# Reading a minibinder interface on a GrpB family protein

The target is a GrpB family protein, and the binder is a 64-residue minibinder that is changed a little at a time.

Target sequence: MRILIEPHKREWEGQFAKVRGELQQILKGVPILSIEHVGSTSIPGLLAKPVLDIDIVATRDILASARAAMVSAGYTDIGERGVPDRYSFLQPGYDLEGFTGGEGEMGGMRRNTYVILEGSIALKNHRDLKRVLLQHDDLRDEYSEAKKRIAAREVQDGDEYCRGKNEVMLKILQRAGWIEAELDEVRKANE

Starting binder sequence: MADFTDEQLFALLRERRFFGSPERVYRSAVYLARLLQARRPEASDAEIARQVVSDMRRAKFEGF

The predicted pose of the binder on its target:
Amino acid sequence: MRILIEPHKREWEGQFAKVRGELQQILKGVPILSIEHVGSTSIPGLLAKPVLDIDIVATRDILASARAAMVSAGYTDIGERGVPDRYSFLQPGYDLEGFTGGEGEMGGMRRNTYVILEGSIALKNHRDLKRVLLQHDDLRDEYSEAKKRIAAREVQDGDEYCRGKNEVMLKILQRAGWIEAELDEVRKANE
Amino acid sequence: MADFTDEQLFALLRERRFFGSPERVYRSAVYLARLLQARRPEASDAEIARQVVSDMRRAKFEGF
Repeated sequence: MRILIEPHKREWEGQFAKVRGELQQILKGVPILSIEHVGSTSIPGLLAKPVLDIDIVATRDILASARAAMVSAGYTDIGERGVPDRYSFLQPGYDLEGFTGGEGEMGGMRRNTYVILEGSIALKNHRDLKRVLLQHDDLRDEYSEAKKRIAAREVQDGDEYCRGKNEVMLKILQRAGWIEAELDEVRKANE
Repeated sequence: MADFTDEQLFALLRERRFFGSPERVYRSAVYLARLLQARRPEASDAEIARQVVSDMRRAKFEGF
């Protein structure tokens, strides 16, 4: 499998703003805490697959309402997918296996959309990775170089691509203040 | 619903992230398997199970 990565595009900020506005309408009346652009496309100067990652931050008492609103708008609730307190939603017009990056025929730019609980480790992970990569050029450049090396070597699947980034991701989480026990859990998940 | 082999169950347990319990990971896998069976009624149980494991592996690294 070949992995397509691109230099950061300013247009991704506009694409996020467009989707954020749509989500605000979908979630009108549901008291979510925020809608956040996360992941590599939210970080200027970082190489990224052209896929938005979007966190809709919710509390547990409104979780069911947020999930129902997403489904009513045509998203598919594909659940936690093994990541506690992060509920994934497949955008209209895309299937689980058919993502290739960029715009599809339906639903606009490809995106991973999450309803994610305040206080969850999953939210902490998304926020900490973004914060560190925004603040530290050295780690941002190192992560881009790791992505380039993996993309230049035709990897067997997306799983191999994700594992190849793991060494730099651990450095980022360590810089964010994650303790060794937490880092060990990430290492074990990638063996 | 699709039955996971022992090898697939061990793979699913390795896909947990950040203090997820084995039971919670398994429930996520069953949920996704049922969704995929409904969307791909001609797919074999083995095919559905492989797709679930593959997806859950990708899911743990989404966001970067």

No structure or binding effect described here has been measured; all of them are computed predictions. Each step places one or more mutations in the parent sequence, meaning the best design so far, and compares the result with that parent.

## The site

The binder lies across several neighboring surfaces of the target. One is a pocket lined by the target's G39, I43, H126, L129, K130, L133 and Y143, which holds the binder's last residue, F64. Beside it, the target's R81 and R86 form a positive patch, met by the binder's D55 and E62.

Binder helix 2 runs along the target strand D77, I78 and G79 and reaches L96. Its R24 pairs with the target's acidic E80 and D85. The loop before that helix, with F18 and F19, lies near the target's I121, E182 and V186.

## The tail and its pocket

Step 1 scores a variant with F61G and F64Y, and the predicted verdict is beneficial. F61, near the end of helix 3, rests against the target's C162, M169 and N190, while G61 only grazes C162 and K165. At the binder's last position, Y64 keeps all of F64's pocket neighbors, and its side chain adds hydrogen bonds to the backbone of the target's G39 and H126. Its own backbone also gains bonds to S40, Y143 and K147 beside the existing one to K165. A likely reason is that tyrosine keeps the aromatic ring and adds a polar group, though the two mutations are not separated. Both go into the parent sequence.

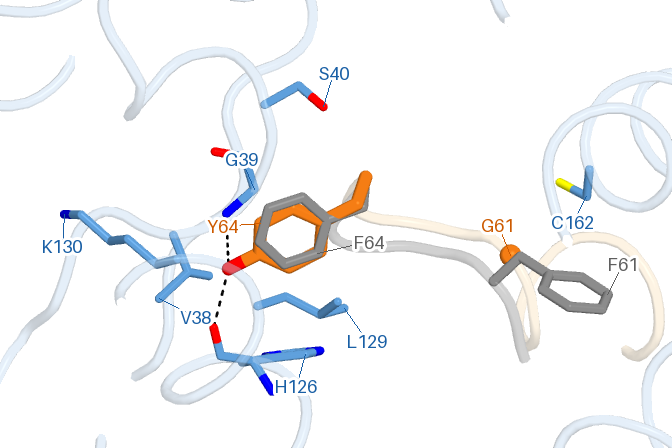
Binder mutations F64Y and F61G near target residues G39, S40, H126, L129, K130 and C162, with the old side chains in gray, the new ones in orange and the target in blue. In every panel, a dashed line is a polar contact in that particular model; the discussion ignores those that don't recur across predictions.

## Helix 2 and the loop before it

Step 2: consider D6E, R17P and Q51M, which together are predicted to leave binding about where it was. Residue 6, on helix 1, has no lasting contact with the target in either form. In the loop before helix 2, R17 lies along the target's K188 and A189, with its charge close to the like charge of K188; P17 only brushes A189. On helix 3, Q51 hydrogen-bonds to the target's E97, and M51 merely grazes it. Perhaps these contacts at the rim contribute little here. The parent sequence stays as it was.

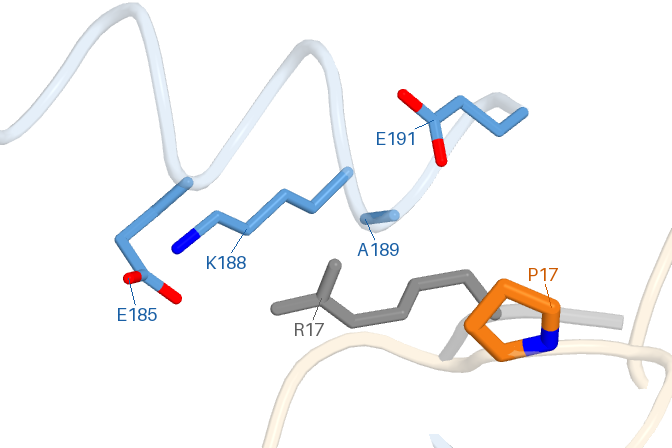
Binder mutation R17P near target residues E185, K188, A189 and E191.

Step 3: if R24K and Y31E are made, binding to the target is likely to be poorer, by prediction. On helix 2, R24 forms salt bridges with the target's E80 and D85 and lies against P84, despite the like charge of R60 nearby. K24 holds none of this steadily. One turn or so further along, Y31 covers the target's D77, I78 and G79 and hydrogen-bonds to the backbone of D77, while E31 has no lasting contact. A plausible reason is that glutamate brings a negative charge toward the negative D77, but the share of each mutation is unknown. Neither is kept.

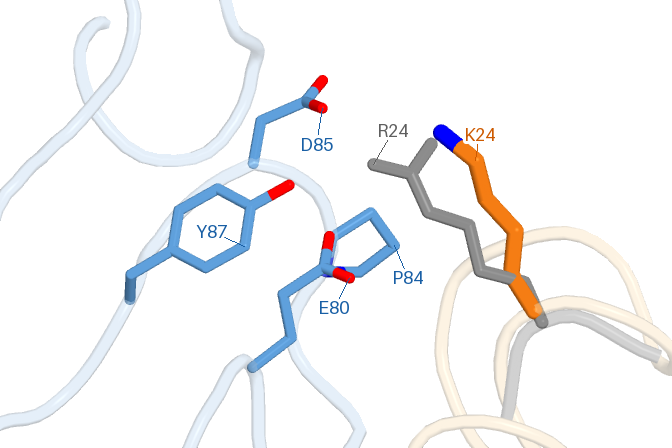
Binder mutation R24K near target residues E80, P84, D85 and Y87.

Step 4: E15K, S21T and Y26M, when placed in the parent sequence, favorably shift predicted binding to the target. Residue 15 is on helix 1, residue 21 in the loop before helix 2, and residue 26 on helix 2. None of them steadily touches the target before or after. Elsewhere, the binder's D55 and R58 now rest against the target's F99, while L35 leaves T76 and Q51 loses its hydrogen bond to E97. These contacts do not explain the gain. All three mutations join the parent sequence.

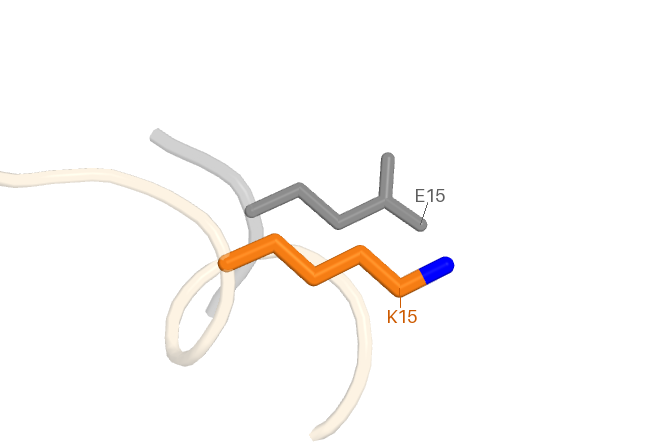
Binder mutation E15K, with no target residue close enough to be drawn.

Step 5: my guess, following the prediction, is that F19Q with L36Y weakens binding severely. In the current parent, F19 sits in the loop before helix 2 against the target's P84, V186 and A189. Q19 keeps no steady contact. On helix 2, both L36 and Y36 lie against the target's L96. The whole binder also shifts its modelled position. Replacing a greasy aromatic ring with a polar side chain may cost the F19 contact, but L36Y could share the blame. The parent sequence is unchanged.

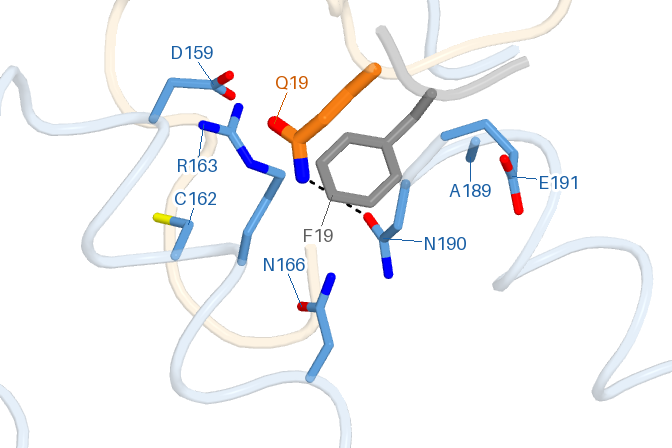
Binder mutation F19Q near target residues D159, C162, R163, A189 and N190, with the old binder laid onto the new pose.

## Charges around R81 and the far end of helix 2

Step 6: the combined R17E, R39I and D55N change is predicted to hurt binding. R17 now has a salt bridge with the target's E185 and contacts K188 and A189, whereas E17 only skims K188, A189 and E191. Toward the end of helix 2, R39 rests on the target's L96, and I39 loses it. On helix 3, D55 has a salt bridge with the target's R81 and touches F99; N55 makes hydrogen bonds to R81 instead, through both side chain and backbone. Two of the three mutations remove a charge that was paired with an opposite one, which may be the cause. None is carried forward.

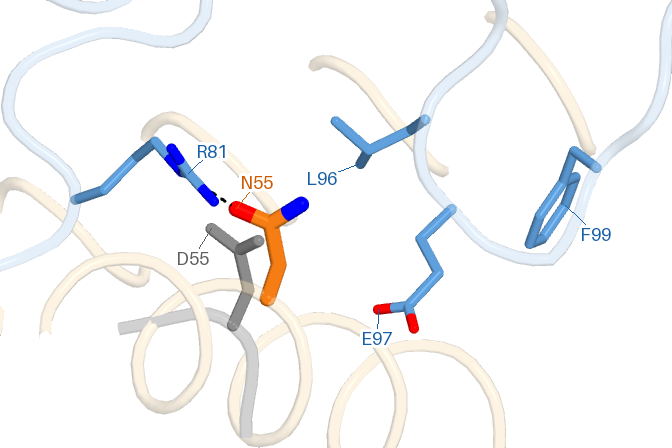
Binder mutation D55N near target residues R81, L96, E97 and F99.

Step 7 scores the variant with R24K, A59E and Y64W, and the predicted verdict is strongly detrimental. K24 still lies against the target's P84 but loses the salt bridges to E80 and D85. On helix 3, A59 sits against the target's R81, with its backbone bonded to R86; E59 instead pairs with the target's K49, touches C162 and has a backbone bond to D159. W64 leaves most of the tail pocket for the target's V83, A122, N125 and V186, keeping a hydrogen bond to H126. The binder's modelled position shifts as well. Tryptophan may simply be too large for the pocket, though three mutations are mixed here. The parent sequence stands.

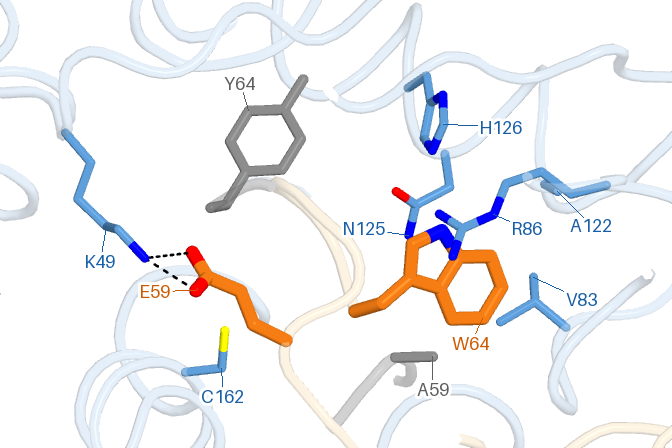
Binder mutations Y64W and A59E near target residues K49, V83, R86, A122, N125, H126 and C162, with the old binder laid onto the new pose.

Step 8: consider G20D, R24M and L35E, a set predicted to worsen binding greatly. In the loop before helix 2, G20 grazes the target's P84 and D20 does not. M24 still touches E80 and P84, but without a charge it cannot form R24's salt bridges. L35, midway along helix 2, rests on the target's I78 and L96, while E35 only skims T76, D77 and I78. The binder's F19 also loses V186 and A189. Putting a charged side chain where a greasy one sat is a likely part of the problem, but not provably the main one. Nothing is kept.

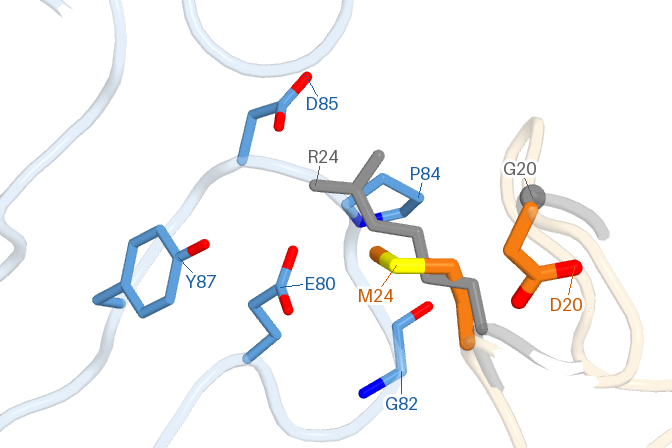
Binder mutations R24M and G20D near target residues E80, G82, P84, D85 and Y87.

Step 9: if Y31R, D55Y and Y64Q are made together, binding is likely to be much poorer, again by prediction. R31 keeps the hydrogen bond to the backbone of the target's D77 and adds a salt bridge with D77, but it leaves I78 and G79 and sits near the like charge of R67. Y55 gives up the salt bridge with the target's R81 and spreads over I78, R81 and L96. Q64 keeps a backbone bond to S40, bonds to N125 and touches L129 and M169, losing most of the pocket. Glutamine has no aromatic ring to fill that space, which may matter, although the three effects cannot be told apart. The parent sequence remains.

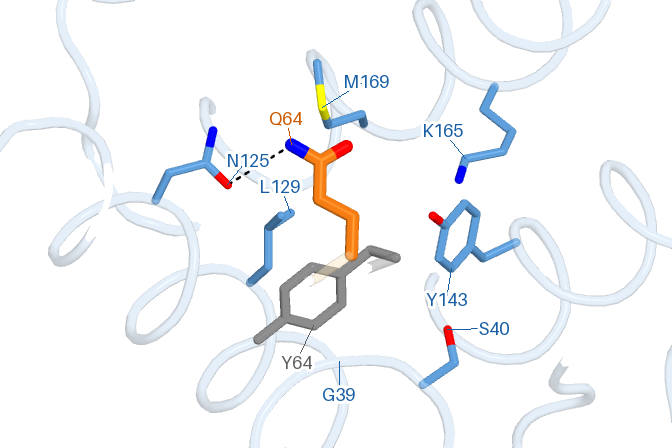
Binder mutation Y64Q near target residues G39, S40, N125, L129, Y143, K165 and M169.

Step 10: F18H, L36K and D55E, placed in the parent sequence, unfavorably shift predicted binding to the target. In the loop before helix 2, F18 only skims the target's G82, and H18 only skims K188. K36 still lies along L96, as L36 does. E55 keeps the salt bridge with the target's R81 but loses F99, and the binder's R58 loses F99 too. The lost F99 contacts may contribute, but the contacts explain this result only in part. The mutations are dropped.

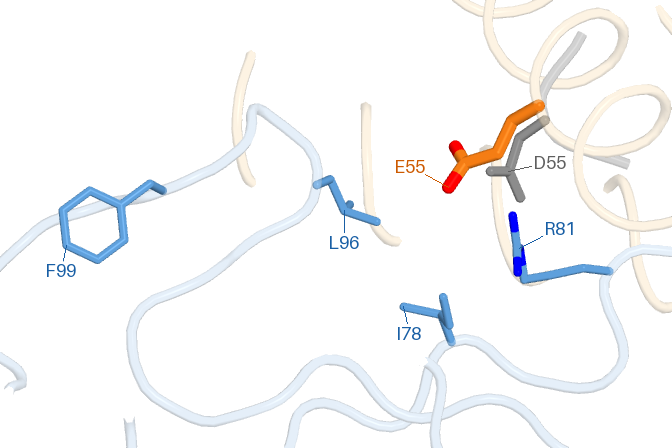
Binder mutation D55E near target residues I78, R81, L96 and F99.

## The E62 corner beside the pocket

Step 11: my guess, in line with the prediction, is that E62D with Y64N weakens binding. Next to the tail, E62 forms salt bridges with the target's R81 and R86 and a hydrogen bond to Y114. D62 keeps only the R81 salt bridge, plus a backbone bond to R86. N64 bonds to the target's N125 and touches L129 and M169, leaving most of the pocket. Both replacements are smaller than what they replace, so they may reach too little of the surface. The parent sequence does not change.

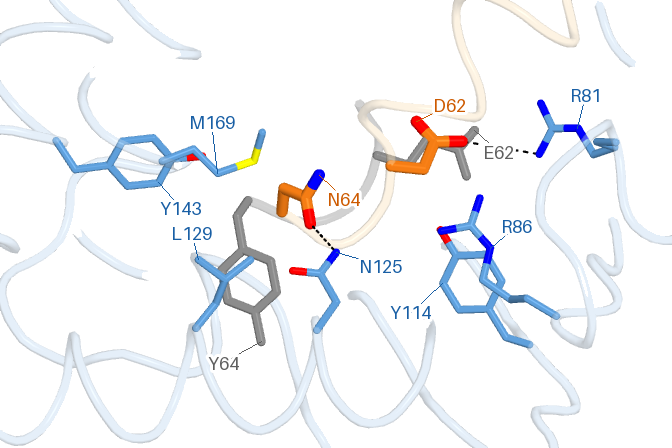
Binder mutations Y64N and E62D near target residues R81, R86, Y114, N125, L129, Y143 and M169.

Step 12: the Y31V, K60R and Y64E change is predicted to hurt binding. V31 merely grazes the target's I78, without Y31's hydrogen bond to the backbone of D77. Near the end of helix 3, R60 repeats K60's contacts with the target's A189. E64 has a backbone bond to S40, a hydrogen bond to N125 and contact with L129 and M169, but most of the pocket is lost. The loss of two aromatic rings is a reasonable suspect, with no way to weigh one against the other. All three mutations are set aside.

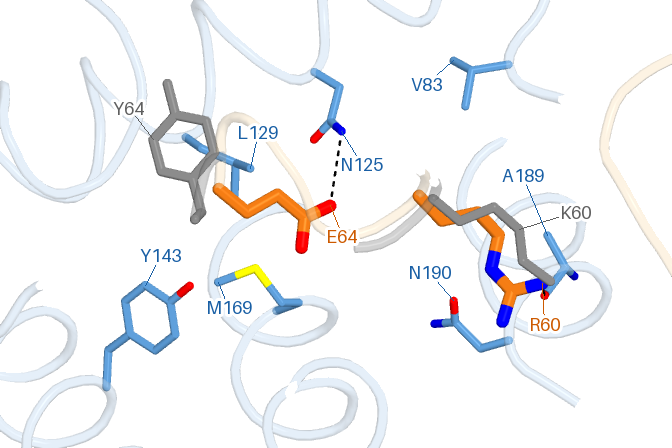
Binder mutations Y64E and K60R near target residues V83, N125, L129, Y143, M169, A189 and N190.

Step 13 scores the variant with R39T and E62I; the predicted verdict is detrimental. T39 has no steady contact, where R39 rests on the target's L96. I62 only skims the target's D53, R86 and Y114, and the salt bridges to R81 and R86 are gone. Isoleucine carries no charge to answer those two arginines, which probably counts against it, though R39T may add to the loss. The parent sequence is retained.

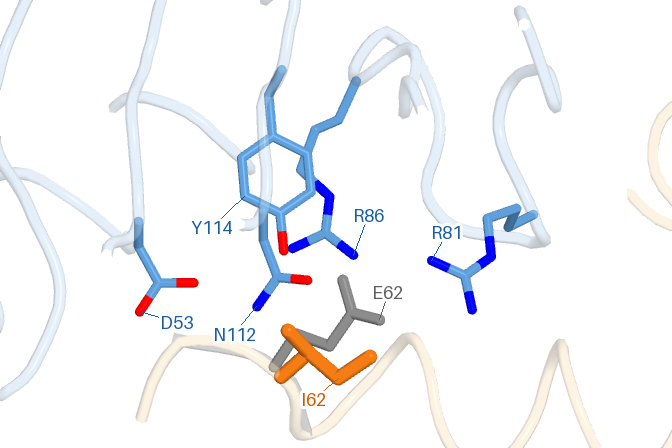
Binder mutation E62I near target residues D53, R81, R86, N112 and Y114.

Step 14: consider L36Y and E62V, which are predicted to worsen binding by a large margin. Y36 again lies against the target's L96, just as L36 does. V62 only brushes D53, R86 and Y114. Farther away, the binder's D55 and R58 lose the target's F99, and S28 loses E80. Valine, too, has no charge to offer R81 and R86, a likely but not isolated reason. The parent sequence is untouched.

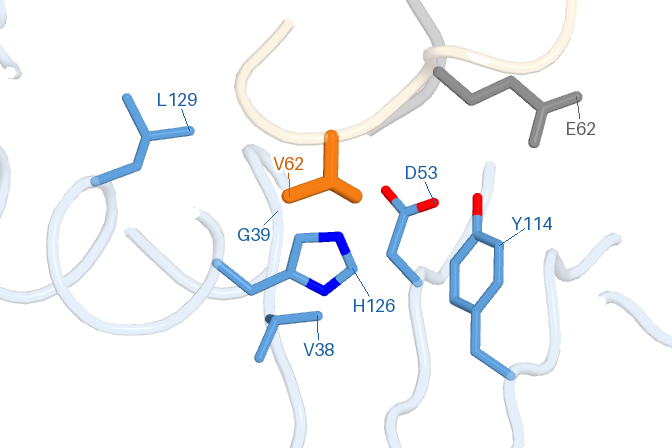
Binder mutation E62V near target residues V38, G39, D53, Y114, H126 and L129, with the old binder laid onto the new pose.

Step 15: if F19W and S28R are made, binding is likely to be poorer, by prediction. W19 keeps the target's P84 and A189, loses V186 and gains V83 and I121. On helix 2, S28 touches the target's E80 and hydrogen-bonds to the backbone of G82; R28 touches E80, R81 and P84 and bonds to the backbone of R81. Meanwhile the binder's R24 loses P84 and L32 loses I78. The new positive charge beside R81 may be unwelcome, but the local contacts do not clearly account for the drop. Both mutations are left out.

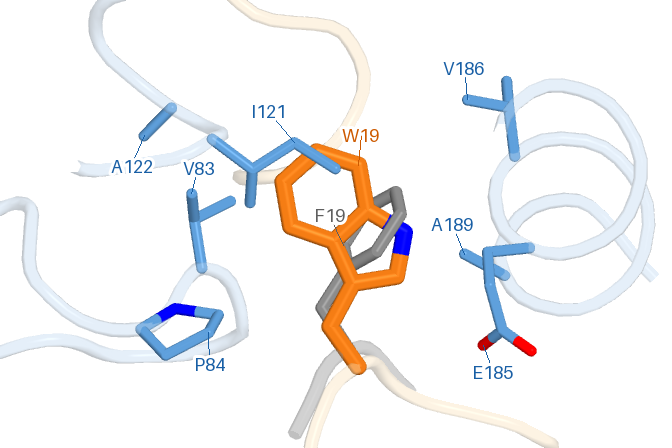
Binder mutation F19W near target residues V83, P84, I121, A122, E185, V186 and A189.

Step 16: Y31R and E62P, placed in the parent sequence, shift predicted binding strongly in the unfavorable direction. R31 again forms a salt bridge with the target's D77 and bonds to its backbone, keeping I78 but losing G79, with R67's like charge close by. P62 moves against the target's G39, D53 and H126 and gives up R81, R86 and Y114. The binder's modelled position shifts, and G63 loses its backbone bond to S40. Proline cannot replace glutamate's charge, which may be part of the cost. The parent sequence holds.

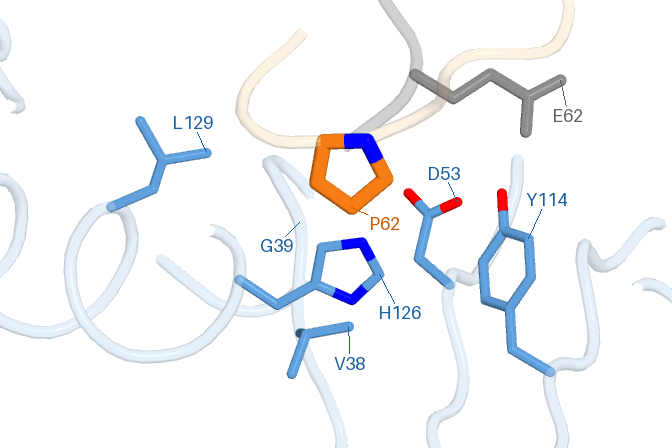
Binder mutation E62P near target residues V38, G39, D53, Y114, H126 and L129, with the old binder laid onto the new pose.

Step 17: my guess, as predicted, is that F19A with R58S weakens binding severely. A19 has no steady contact with the target. On helix 3, R58 lies against the target's F99 and hydrogen-bonds to its backbone, despite the nearby like charge of R81; S58 bonds to R110 instead. The binder's position shifts, and S28 loses both E80 and its bond to G82. Alanine is probably too small to cover what F19 covers, but R58S is an equal suspect. Neither mutation is adopted.

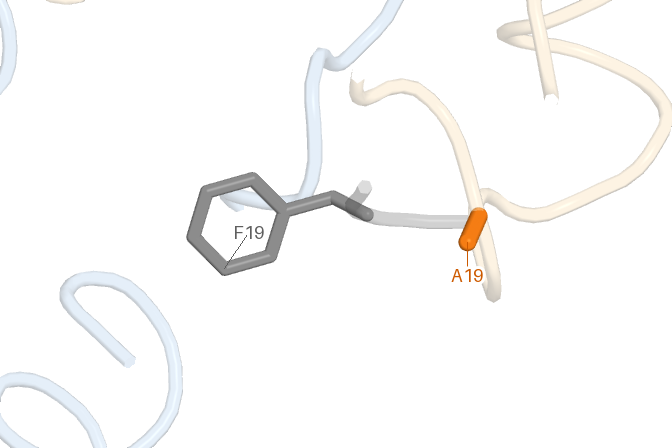
Binder mutation F19A, with the old binder laid onto the new pose and no target residue close enough to be drawn.

Step 18: the R24S and E62L change is predicted to hurt binding badly. S24 only grazes the target's P84, losing the salt bridges to E80 and D85. L62 turns to the target's A122, N125 and V186, with a backbone bond to N190, and abandons R81, R86 and Y114. The binder's position shifts again. Both mutations remove a charge that was matched by opposite charges on the target, a likely reason for the loss. The parent sequence stays.

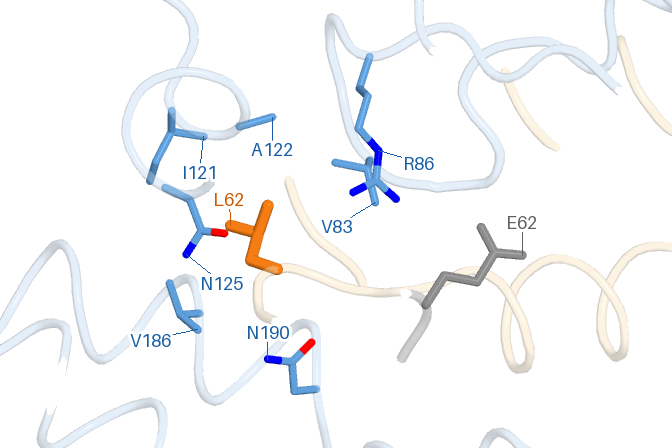
Binder mutation E62L near target residues V83, R86, I121, A122, N125, V186 and N190, with the old binder laid onto the new pose.

The best design is therefore the parent sequence as it stood after step 4: the starting binder plus F61G, F64Y, E15K, S21T and Y26M. It is predicted to bind far better than the start.

Final binder sequence: MADFTDEQLFALLRKRRFFGTPERVMRSAVYLARLLQARRPEASDAEIARQVVSDMRRAKGEGY

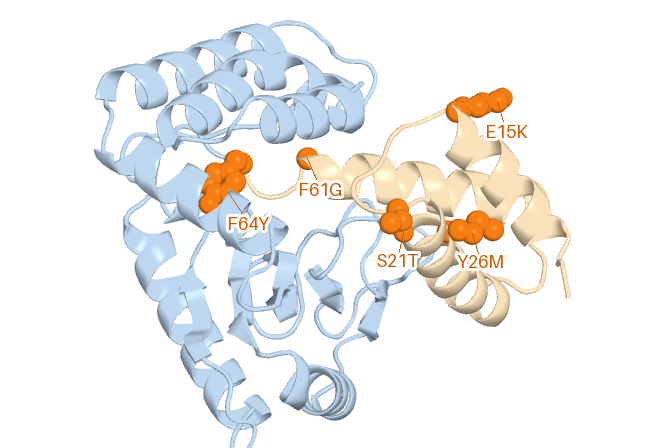
The whole final complex, with the target in pale blue, the binder in pale orange and the side chains that differ from the start as orange spheres.

## What this target wants from a binder

Every step with more than one mutation leaves some doubt about which one matters, and that applies to every step here. Still, the predictions favor a consistent pattern.

The tail pocket favors an aromatic side chain at binder position 64, with tyrosine's polar group able to bond to the backbone of the target's G39 and H126. Tryptophan, glutamine, asparagine and glutamate there all come with predicted losses. Next door, position 62 favors glutamate, facing the target's R81, R86 and Y114. The shorter aspartate and the uncharged isoleucine, valine, proline and leucine all appear in weaker predicted designs. Aspartate at position 55 also suits R81, and its replacements by asparagine, tyrosine and glutamate fare no better.

On helix 2, position 24 favors arginine, placed between the target's E80 and D85; lysine, methionine and serine all accompany losses. Position 31 favors tyrosine over the target's D77, I78 and G79, and even arginine's salt bridge with D77 does not rescue the designs that carry it. Leucines at 35 and 36 suit the greasy surface of I78 and L96, so charge is best avoided at 35. At 36, tyrosine and lysine keep the L96 contact yet still appear in poorer designs.

In the loop before helix 2, position 19 favors phenylalanine against the target's P84, V186 and A189, rather than something polar, tiny or bulkier. The rim looks more forgiving: R17P and Q51M pass together without a predicted penalty, although R17E appears in a weaker design. Finally, the gain from E15K, S21T and Y26M is a reminder that residues away from the target can matter for reasons the contacts do not show.